Interviewer: The site on this DUF1353 domain-containing protein from Pseudomonadota combines an open strand edge, hydrophobic patches and many acidic side chains. How does a minibinder cover such a surface without leaving polar groups unpaired?

The target is: MPFLTELKLRPSDGDKWRLLDHLVYETNDGDLVVVPPSFPTDLASIPRPLRLLYPVHGAHTRAAVIHDYLYHTKEIDDDPITRKEADQIFYEAMRWLGVRWSKAKTIYFAVRIGGWASW

The starting binder is: QEEEEELDYLLVVTDNGLYIVSIDEVSEEYREAYEEIKHMIIERALARIRKVFKNYPSRKIRKRNREEIRKRNRKLWKQADRELREEIKKLQ

Structure prediction before any mutation:
């Protein structure tokens, strides 16, 4: 299992959440994504027009936090990443969490199309 | 006294599901102790993993050696999990 920690969130202002603890994810390429405590997230990695298909809270929640963090930092371990790489990591993370192939691909293509606005 | 309900809750996401956990002051003391221990253990595990990464100084090299790195990291996380459980027993 590539998620090495549970995700614990406390509510924050404006429909946002903050991590109480680290969220640690091991990528398929062997990198380690570490989201630190207190990182703010709205769990909304999916563009708003597509949230009808994918509610903010669901099986993909931990993947969404990882994706938000990668969009925030644009790097892994001080090495820059592309938006495509961040989106690919989002896709693989959703698959590990049991999101069905077709659903994960749909979300992936949605962020490929609309994610530039958040990058 | 004004009842400001449910501003003190957590969302916990595990492999077994999503949970809403209510917090009060008694729970807060235990939670703070638990979180301090967990942060310490996680930071210790991350420090050990960073030592492993020194043998693989770039993302390109880490990608080439990902199976070896993954194997070592998982061993270190199993160690961290054991350490956390041992420390948490002391709170009880």
């Amino acid at each position: 299992m590539p998620f090495l920690t549970e995700l614990k969130l406390r509510p924050s202002d404006g429909d946002k959440w903050r991590l109480l603890d680290h969220l640690v994810y091991e990528t398929n390429d062997g990198d380690l994504v570490v989201v630190p405590p207190s990182f703010p997230t709205d769990l909304a990695s999916i563009p708003r027009p597509l949230r009808l298909l994918y509610p903010v809270h669901g099986a993909h929640t931990r993947a969404a936090v990882i994706h938000d963090y990668l969009y925030h930092t644009k790097e892994i371990d001080d090495d820059p990443i592309t938006r495509k790489e961040a989106d690919q990591i989002f896709y693989e993370a959703m698959r590990w969490l049991g999101v069905r192939w077709s659903k994960a691909k749909t979300i992936y293509f949605a962020v490929r199309i609309g994610g530039w606005a958040s990058w | 006294q004004e009842e400001e309900e449910e501003l003190d809750y957590l969302l916990v996401v595990t492999d077994n599901g999503l949970y809403i956990v209510s917090i009060d002051e008694v729970s807060e003391e235990y939670r703070e102790a638990y979180e301090e221990i967990k942060h310490m253990i996680i930071e210790r595990a991350l420090a050990r993993i960073r030592k492993v990464f020194k043998n693989y100084p770039s993302r390109k090299i880490r990608k080439r050696n990902r199976e070896e790195i993954r194997k070592r990291n998982r061993k270190l996380w199993k160690q961290a999990d054991r350490e956390l459980r041992e420390e948490i027993k002391k709170l009880q």

Designer: It pairs its first strand with the target's strand at Leu7 and Leu9, lays its first helix across His22, Val34 and Leu32, and turns its second, largely basic helix toward the acids. The structures and outcomes here are computed predictions, plausible but unverified by measurement. Each round is compared with the parent, the best design so far.

Interviewer: Does the binder's Ile49→Pro, together with Arg74→Phe, favour or disfavour binding?

Designer: It strongly disfavours predicted binding, leaving no reliable pose. In the parent, Ile49 rests on the target's Leu32 and Arg74 forms a salt bridge with its Glu26. Proline tends to disrupt a helix, and phenylalanine cannot pair with an acid, so either could be responsible.

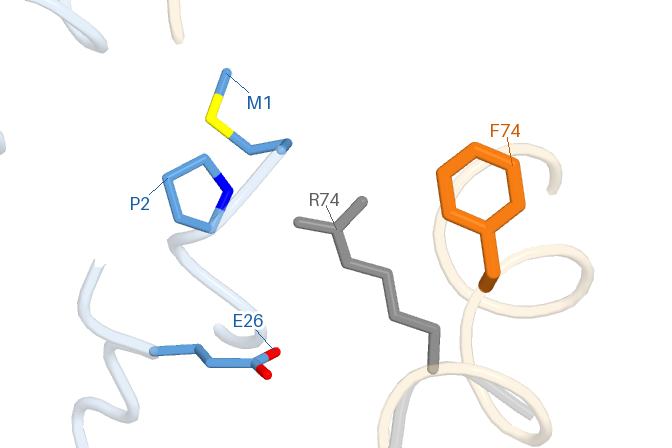
Arg74→Phe near the target's Met1, Pro2 and Glu26, with the old side chain gray, the new one orange and target residues blue. Each close-up shows one of several predicted models, with close polar atoms joined by dashes; the text counts only contacts that most of the models share.

Interviewer: Give me a call on Phe53→His: keep, cut, or indifferent?

Designer: Cut; predicted binding worsens. Phe53, in the first helix, lies against the target's Leu32, whereas histidine only grazes Gly30, Leu32 and Asp77. The smaller, more polar ring probably covers the leucine less well. The binder's His39 also loses hydrogen bonds to the target's Leu20 and Asp21.

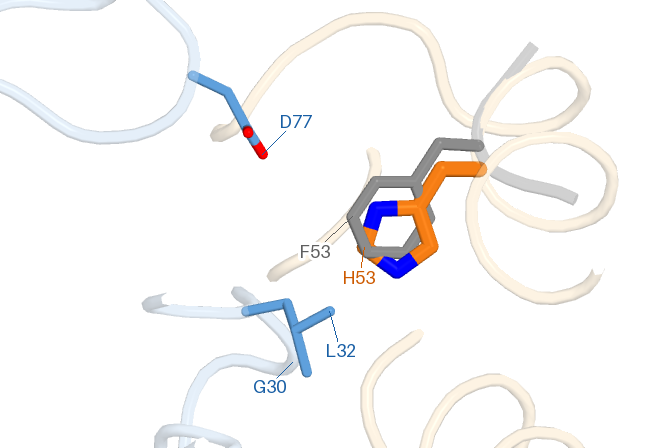
Phe53→His beside the target's Gly30, Leu32 and Asp77.

Interviewer: What's the verdict on Ile42→Leu with Arg59→Leu?

Designer: Very unfavourable, with much weaker predicted binding and no dependable pose. Ile42 sits against the target's His22, while Arg59, in the second helix, bridges its Asp31 and Glu85. Putting a hydrocarbon among those acids looks the harsher change, but this pair cannot establish that.

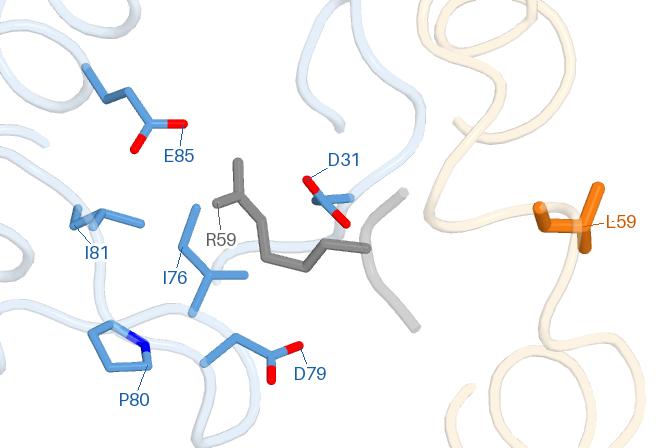
Arg59→Leu, overlaid on the parent's pose, near the target's Asp31, Asp79 and Glu85.

Interviewer: Does Phe53→Tyr make the binder less effective?

Designer: No; it is predicted to be about equally effective, so the parent stays. Tyrosine retains the contact with the target's Leu32 and adds a hydrogen bond to the Gly30 backbone. The binder's His39 loses the same bonds as with histidine at 53, which suggests that ring packing better explains that earlier decline.

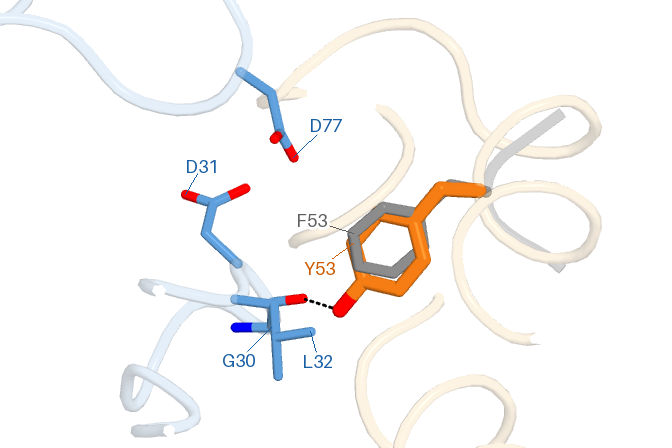
Phe53→Tyr beside the target's Gly30 and Leu32.

Interviewer: Is binding favoured or disfavoured by Leu18→Asn with Lys63→Glu?

Designer: Heavily disfavoured in the model, which finds no convincing placement. Leu18, on the second strand, contacts the target's His57, and Lys63 pairs with its Asp29. Asparagine offers less hydrophobic surface, and glutamate would put acid against acid. Both may contribute.

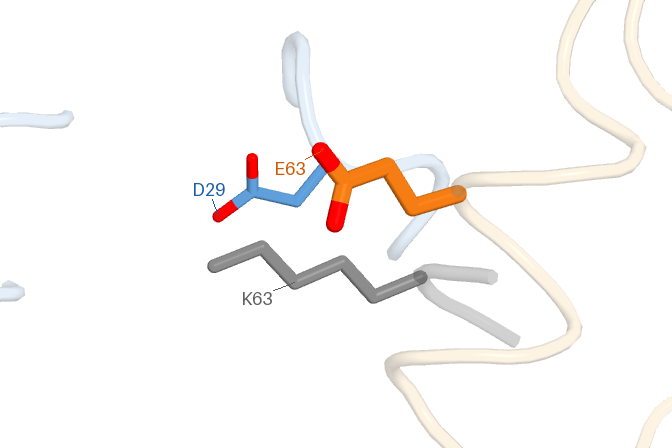
Lys63→Glu next to the target's Asp29.

Interviewer: Keep, cut, or indifferent on Thr14→Asn plus Arg70→Lys?

Designer: Keep; predicted binding improves, and both enter the parent. On the first strand, Asn14 turns threonine's simple contact with the target's Glu6 into a hydrogen bond and retains the backbone bond to its Arg62. Lys70 gives up arginine's bond to the target's Thr27 backbone, holds the one to Asn28 and gains contact with Gly30. The gain comes despite other losses, including the binder's Lys63 salt bridge, and neither mutation can claim it alone.

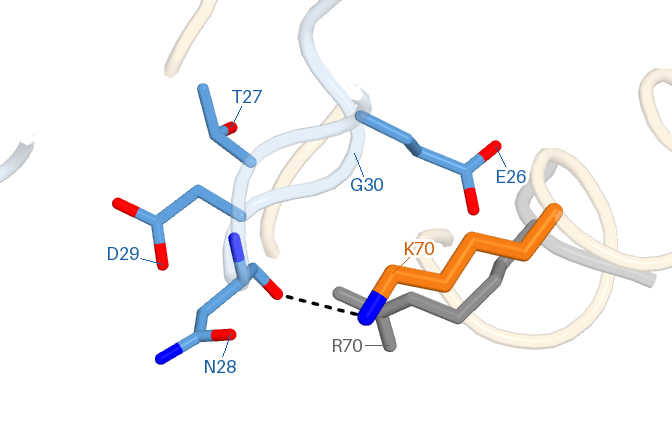
Arg70→Lys along the target's Glu26, Thr27, Asn28 and Gly30.

Interviewer: And the verdict on Leu7→Lys?

Designer: Neutral. Predicted binding is essentially unchanged, and the leucine stays. This loop residue touches the target's Pro11, while lysine makes no lasting contact. Elsewhere, the binder's Val12 regains contact with the target's Lys8. Position 7 seems peripheral.

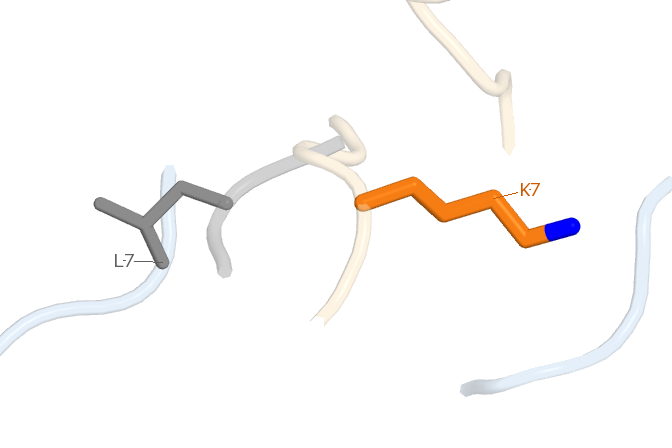
Leu7→Lys, with the parent overlaid on the new pose and no target residue near enough to draw.

Interviewer: Do Asn14→Leu and Arg59→Leu leave the binder less effective?

Designer: Yes, far less effective by prediction, with no trustworthy pose. Leucine's side chain can replace neither Asn14's hydrogen bond to the target's Glu6 nor Arg59's salt bridge to Glu85. Suspicion of leucine at 59 grows, though it again has company.

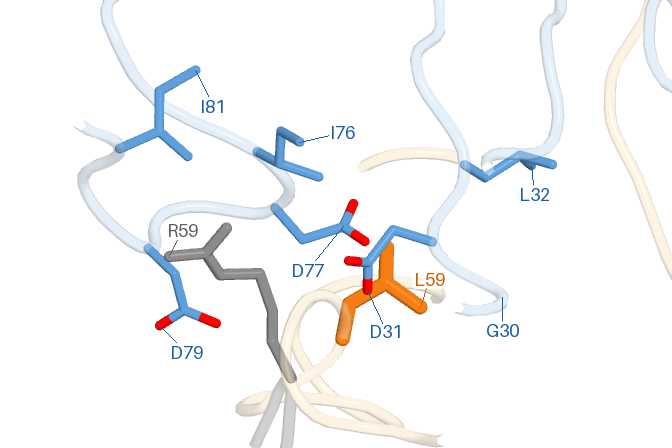
Arg59→Leu, overlaid on the parent's pose, near the target's Asp31, Asp77 and Asp79.

Interviewer: Comment on whether Ile42→Asn with Arg74→Trp favours binding.

Designer: It sharply disfavours modelled binding, and no clear pose emerges. Asparagine puts a polar group where isoleucine meets the target's His22, and tryptophan removes the charge that pairs with Glu26. Both positions have now been changed in different ways, but never alone, so the cause remains open.

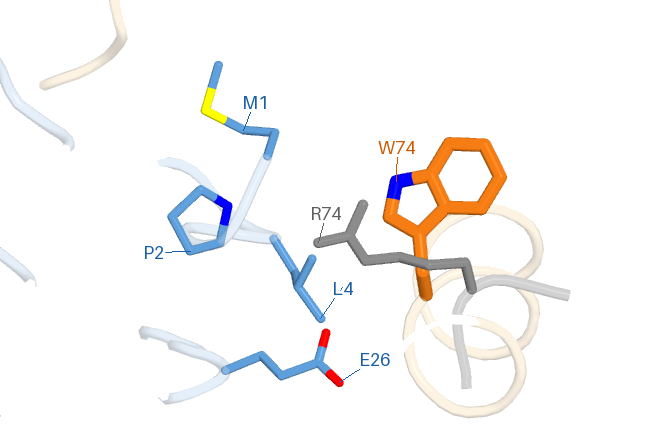
Arg74→Trp near the target's Pro2, Leu4 and Glu26.

Interviewer: Your call on Trp77→Phe?

Designer: Keep; computed binding improves, and this becomes the parent. In the second helix, Trp77 lies on the target's Leu4, Thr5 and Val24 and donates a hydrogen bond to the Leu4 backbone. Phenylalanine keeps that packing without the bond. The smaller ring may fit more comfortably, although the contacts alone don't explain the gain.

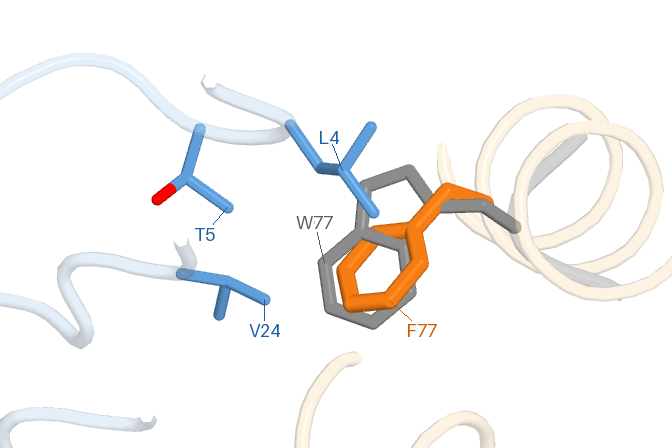
Trp77→Phe against the target's Leu4, Thr5 and Val24.

Interviewer: What's the verdict on Arg59→Glu with Phe77→Tyr?

Designer: Strongly unfavourable: predicted binding is much weaker, and the placement becomes uncertain. Glutamate would probably repel the target's Asp31 and Glu85, which arginine bridges. Tyrosine brings a hydroxyl to the patch around Leu4 and Val24, but its effect cannot be separated from the charge reversal.

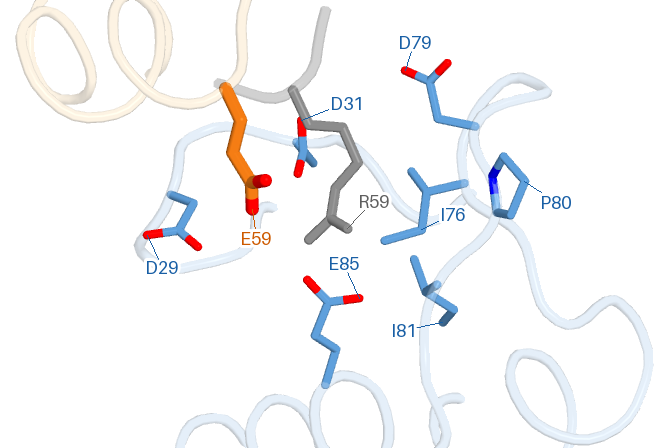
Arg59→Glu among the target's Asp31, Asp79 and Glu85.

Interviewer: Does Glu35→Lys with Arg66→Lys render the binder less effective?

Designer: Yes, less effective in the prediction. Glu35, in the first helix, sits near the like-charged Asp21 of the target, yet lysine finds no stable partner there. Lys66 touches the target's Asp29 just as arginine does. The binder's His39 loses its hydrogen bond to Asp21, but the contacts point to no clear cause.

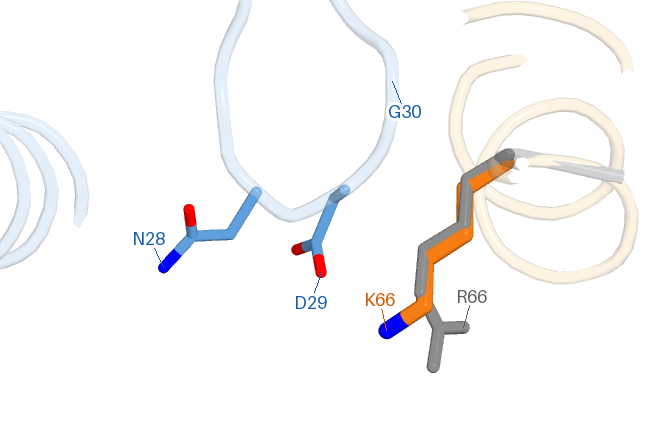
Arg66→Lys beside the target's Asn28 and Asp29.

Interviewer: Does Arg59→Trp by itself favour or disfavour binding?

Designer: It greatly disfavours predicted binding, leaving no credible pose, and here one mutation accounts for it. Arginine bridges the target's Asp31 and Glu85 and lies against Asp79; tryptophan is bulky and uncharged. Since the leucine and glutamate variants also fare badly, I infer that this acidic cluster needs a positive partner.

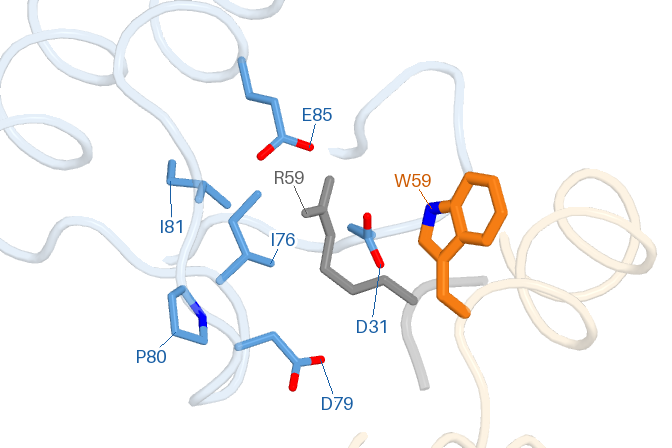
Arg59→Trp, overlaid on the parent's pose, near the target's Asp31, Asp79 and Glu85.

Interviewer: Asn73→His: keep, cut, or indifferent?

Designer: Keep; binding is expected to improve, and His73 joins the parent. Asparagine at this second-helix position hydrogen-bonds to the target's Glu26. Histidine preserves that bond and also rests on Leu32, so the benefit probably comes from a ring that serves both a polar and a hydrophobic neighbour.

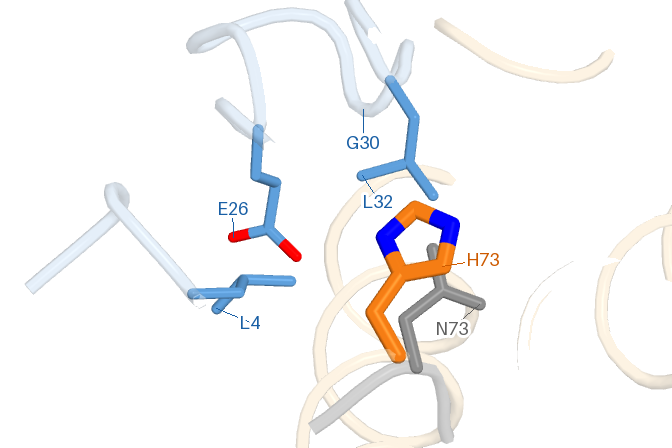
Asn73→His near the target's Glu26 and Leu32.

Interviewer: The verdict on Glu35→Arg with Phe53→Tyr?

Designer: Neutral. Modelled binding hardly moves, so neither is adopted. Arg35 stays against the target's Leu20, shedding both the salt bridge to Lys8 and the repulsion from Asp21, which may cancel out. By now either ring at 53 only brushes the target. Meanwhile, the binder's Arg62 switches from the target's Asp31 and Asp79 to its Asp77.

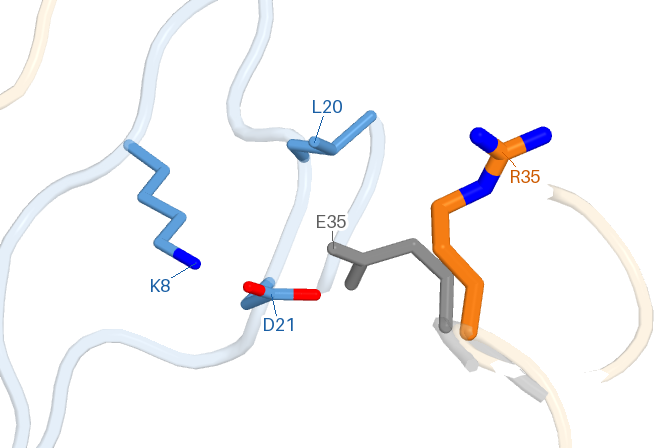
Glu35→Arg near the target's Lys8, Leu20 and Asp21.

Interviewer: Is the binder less effective with Val13→Phe?

Designer: No; predicted effectiveness is about the same, and valine stays. Phenylalanine keeps the backbone hydrogen bond to the target's Leu7 and the packing on Leu7 and Arg62. It adds contact with Thr61, but the binder's Leu11 loses its packing on the target's Leu9, perhaps an even trade.

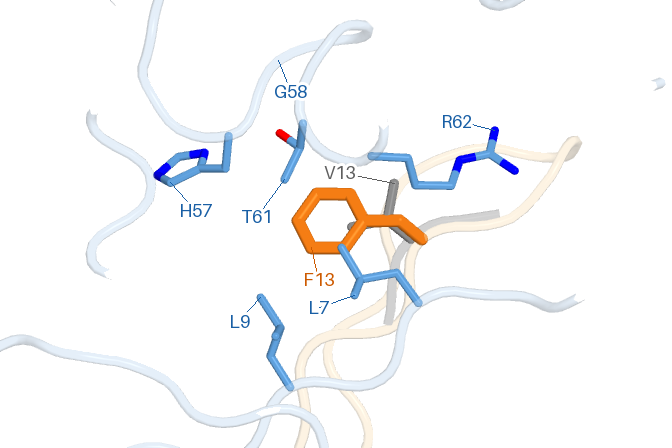
Val13→Phe near the target's Leu7, Thr61 and Arg62.

Interviewer: Does Phe53→Leu with His73→Ala favour or disfavour binding?

Designer: It markedly disfavours predicted binding. Position 53 goes from skimming the target's Gly30 and Asp77 to skimming Asp77 alone. Alanine loses histidine's hydrogen bond to Glu26 and its contact with Leu32. The binder's Glu35 salt bridge and Lys70 hydrogen bond also disappear. Losing histidine seems the likelier cause, though the leucine may share the blame.

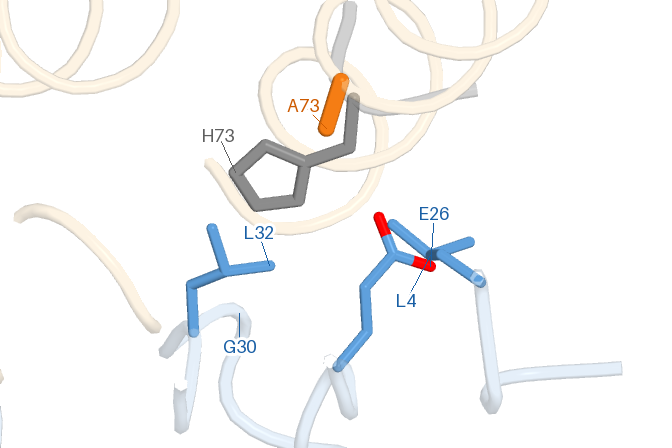
His73→Ala near the target's Glu26 and Leu32.

Interviewer: Which design comes out best overall?

Designer: The one carrying Thr14→Asn, Arg70→Lys, Asn73→His and Trp77→Phe. It is predicted to bind far better than the start, with a confidently modelled interface.

Its sequence is: QEEEEELDYLLVVNDNGLYIVSIDEVSEEYREAYEEIKHMIIERALARIRKVFKNYPSRKIRKRNREEIKKRHRKLFKQADRELREEIKKLQ

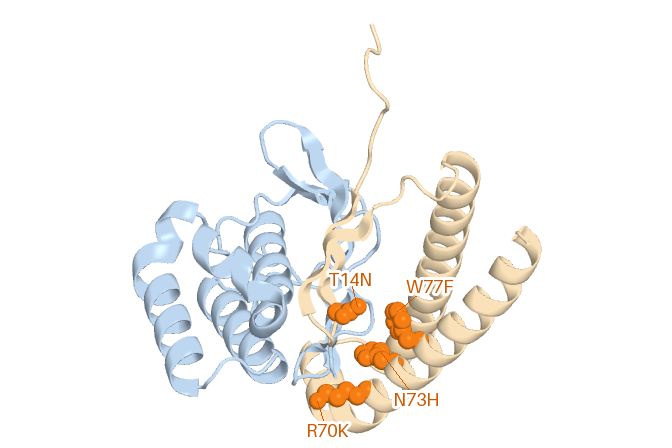
The final complex, with the target pale blue, the binder pale orange and side chains that differ from the start as orange spheres.

Interviewer: So what does this target want from a binder?

Designer: The predictions favour a strand paired through binder positions 11 and 13, with valine sufficient at 13, and a basic helix facing the target's acids. Arg59, between the target's Asp31 and Glu85, is the clearest requirement. They also favour histidine at 73, reaching both Glu26 and Leu32, and phenylalanine over tryptophan at 77, on Leu4 and Val24. Asn14 and Lys70 are supported as a pair, and position 53 takes phenylalanine or tyrosine better than histidine.

The modelled interface also rests on the binder's hydrophobic Ile42 and Ile49 and positive Lys63 and Arg74, though their individual importance is unresolved. The predictions argue against uncharged or acidic residues at 59 and, less certainly, against proline in the first helix, an acid at 63, aromatics at 74 and alanine at 73.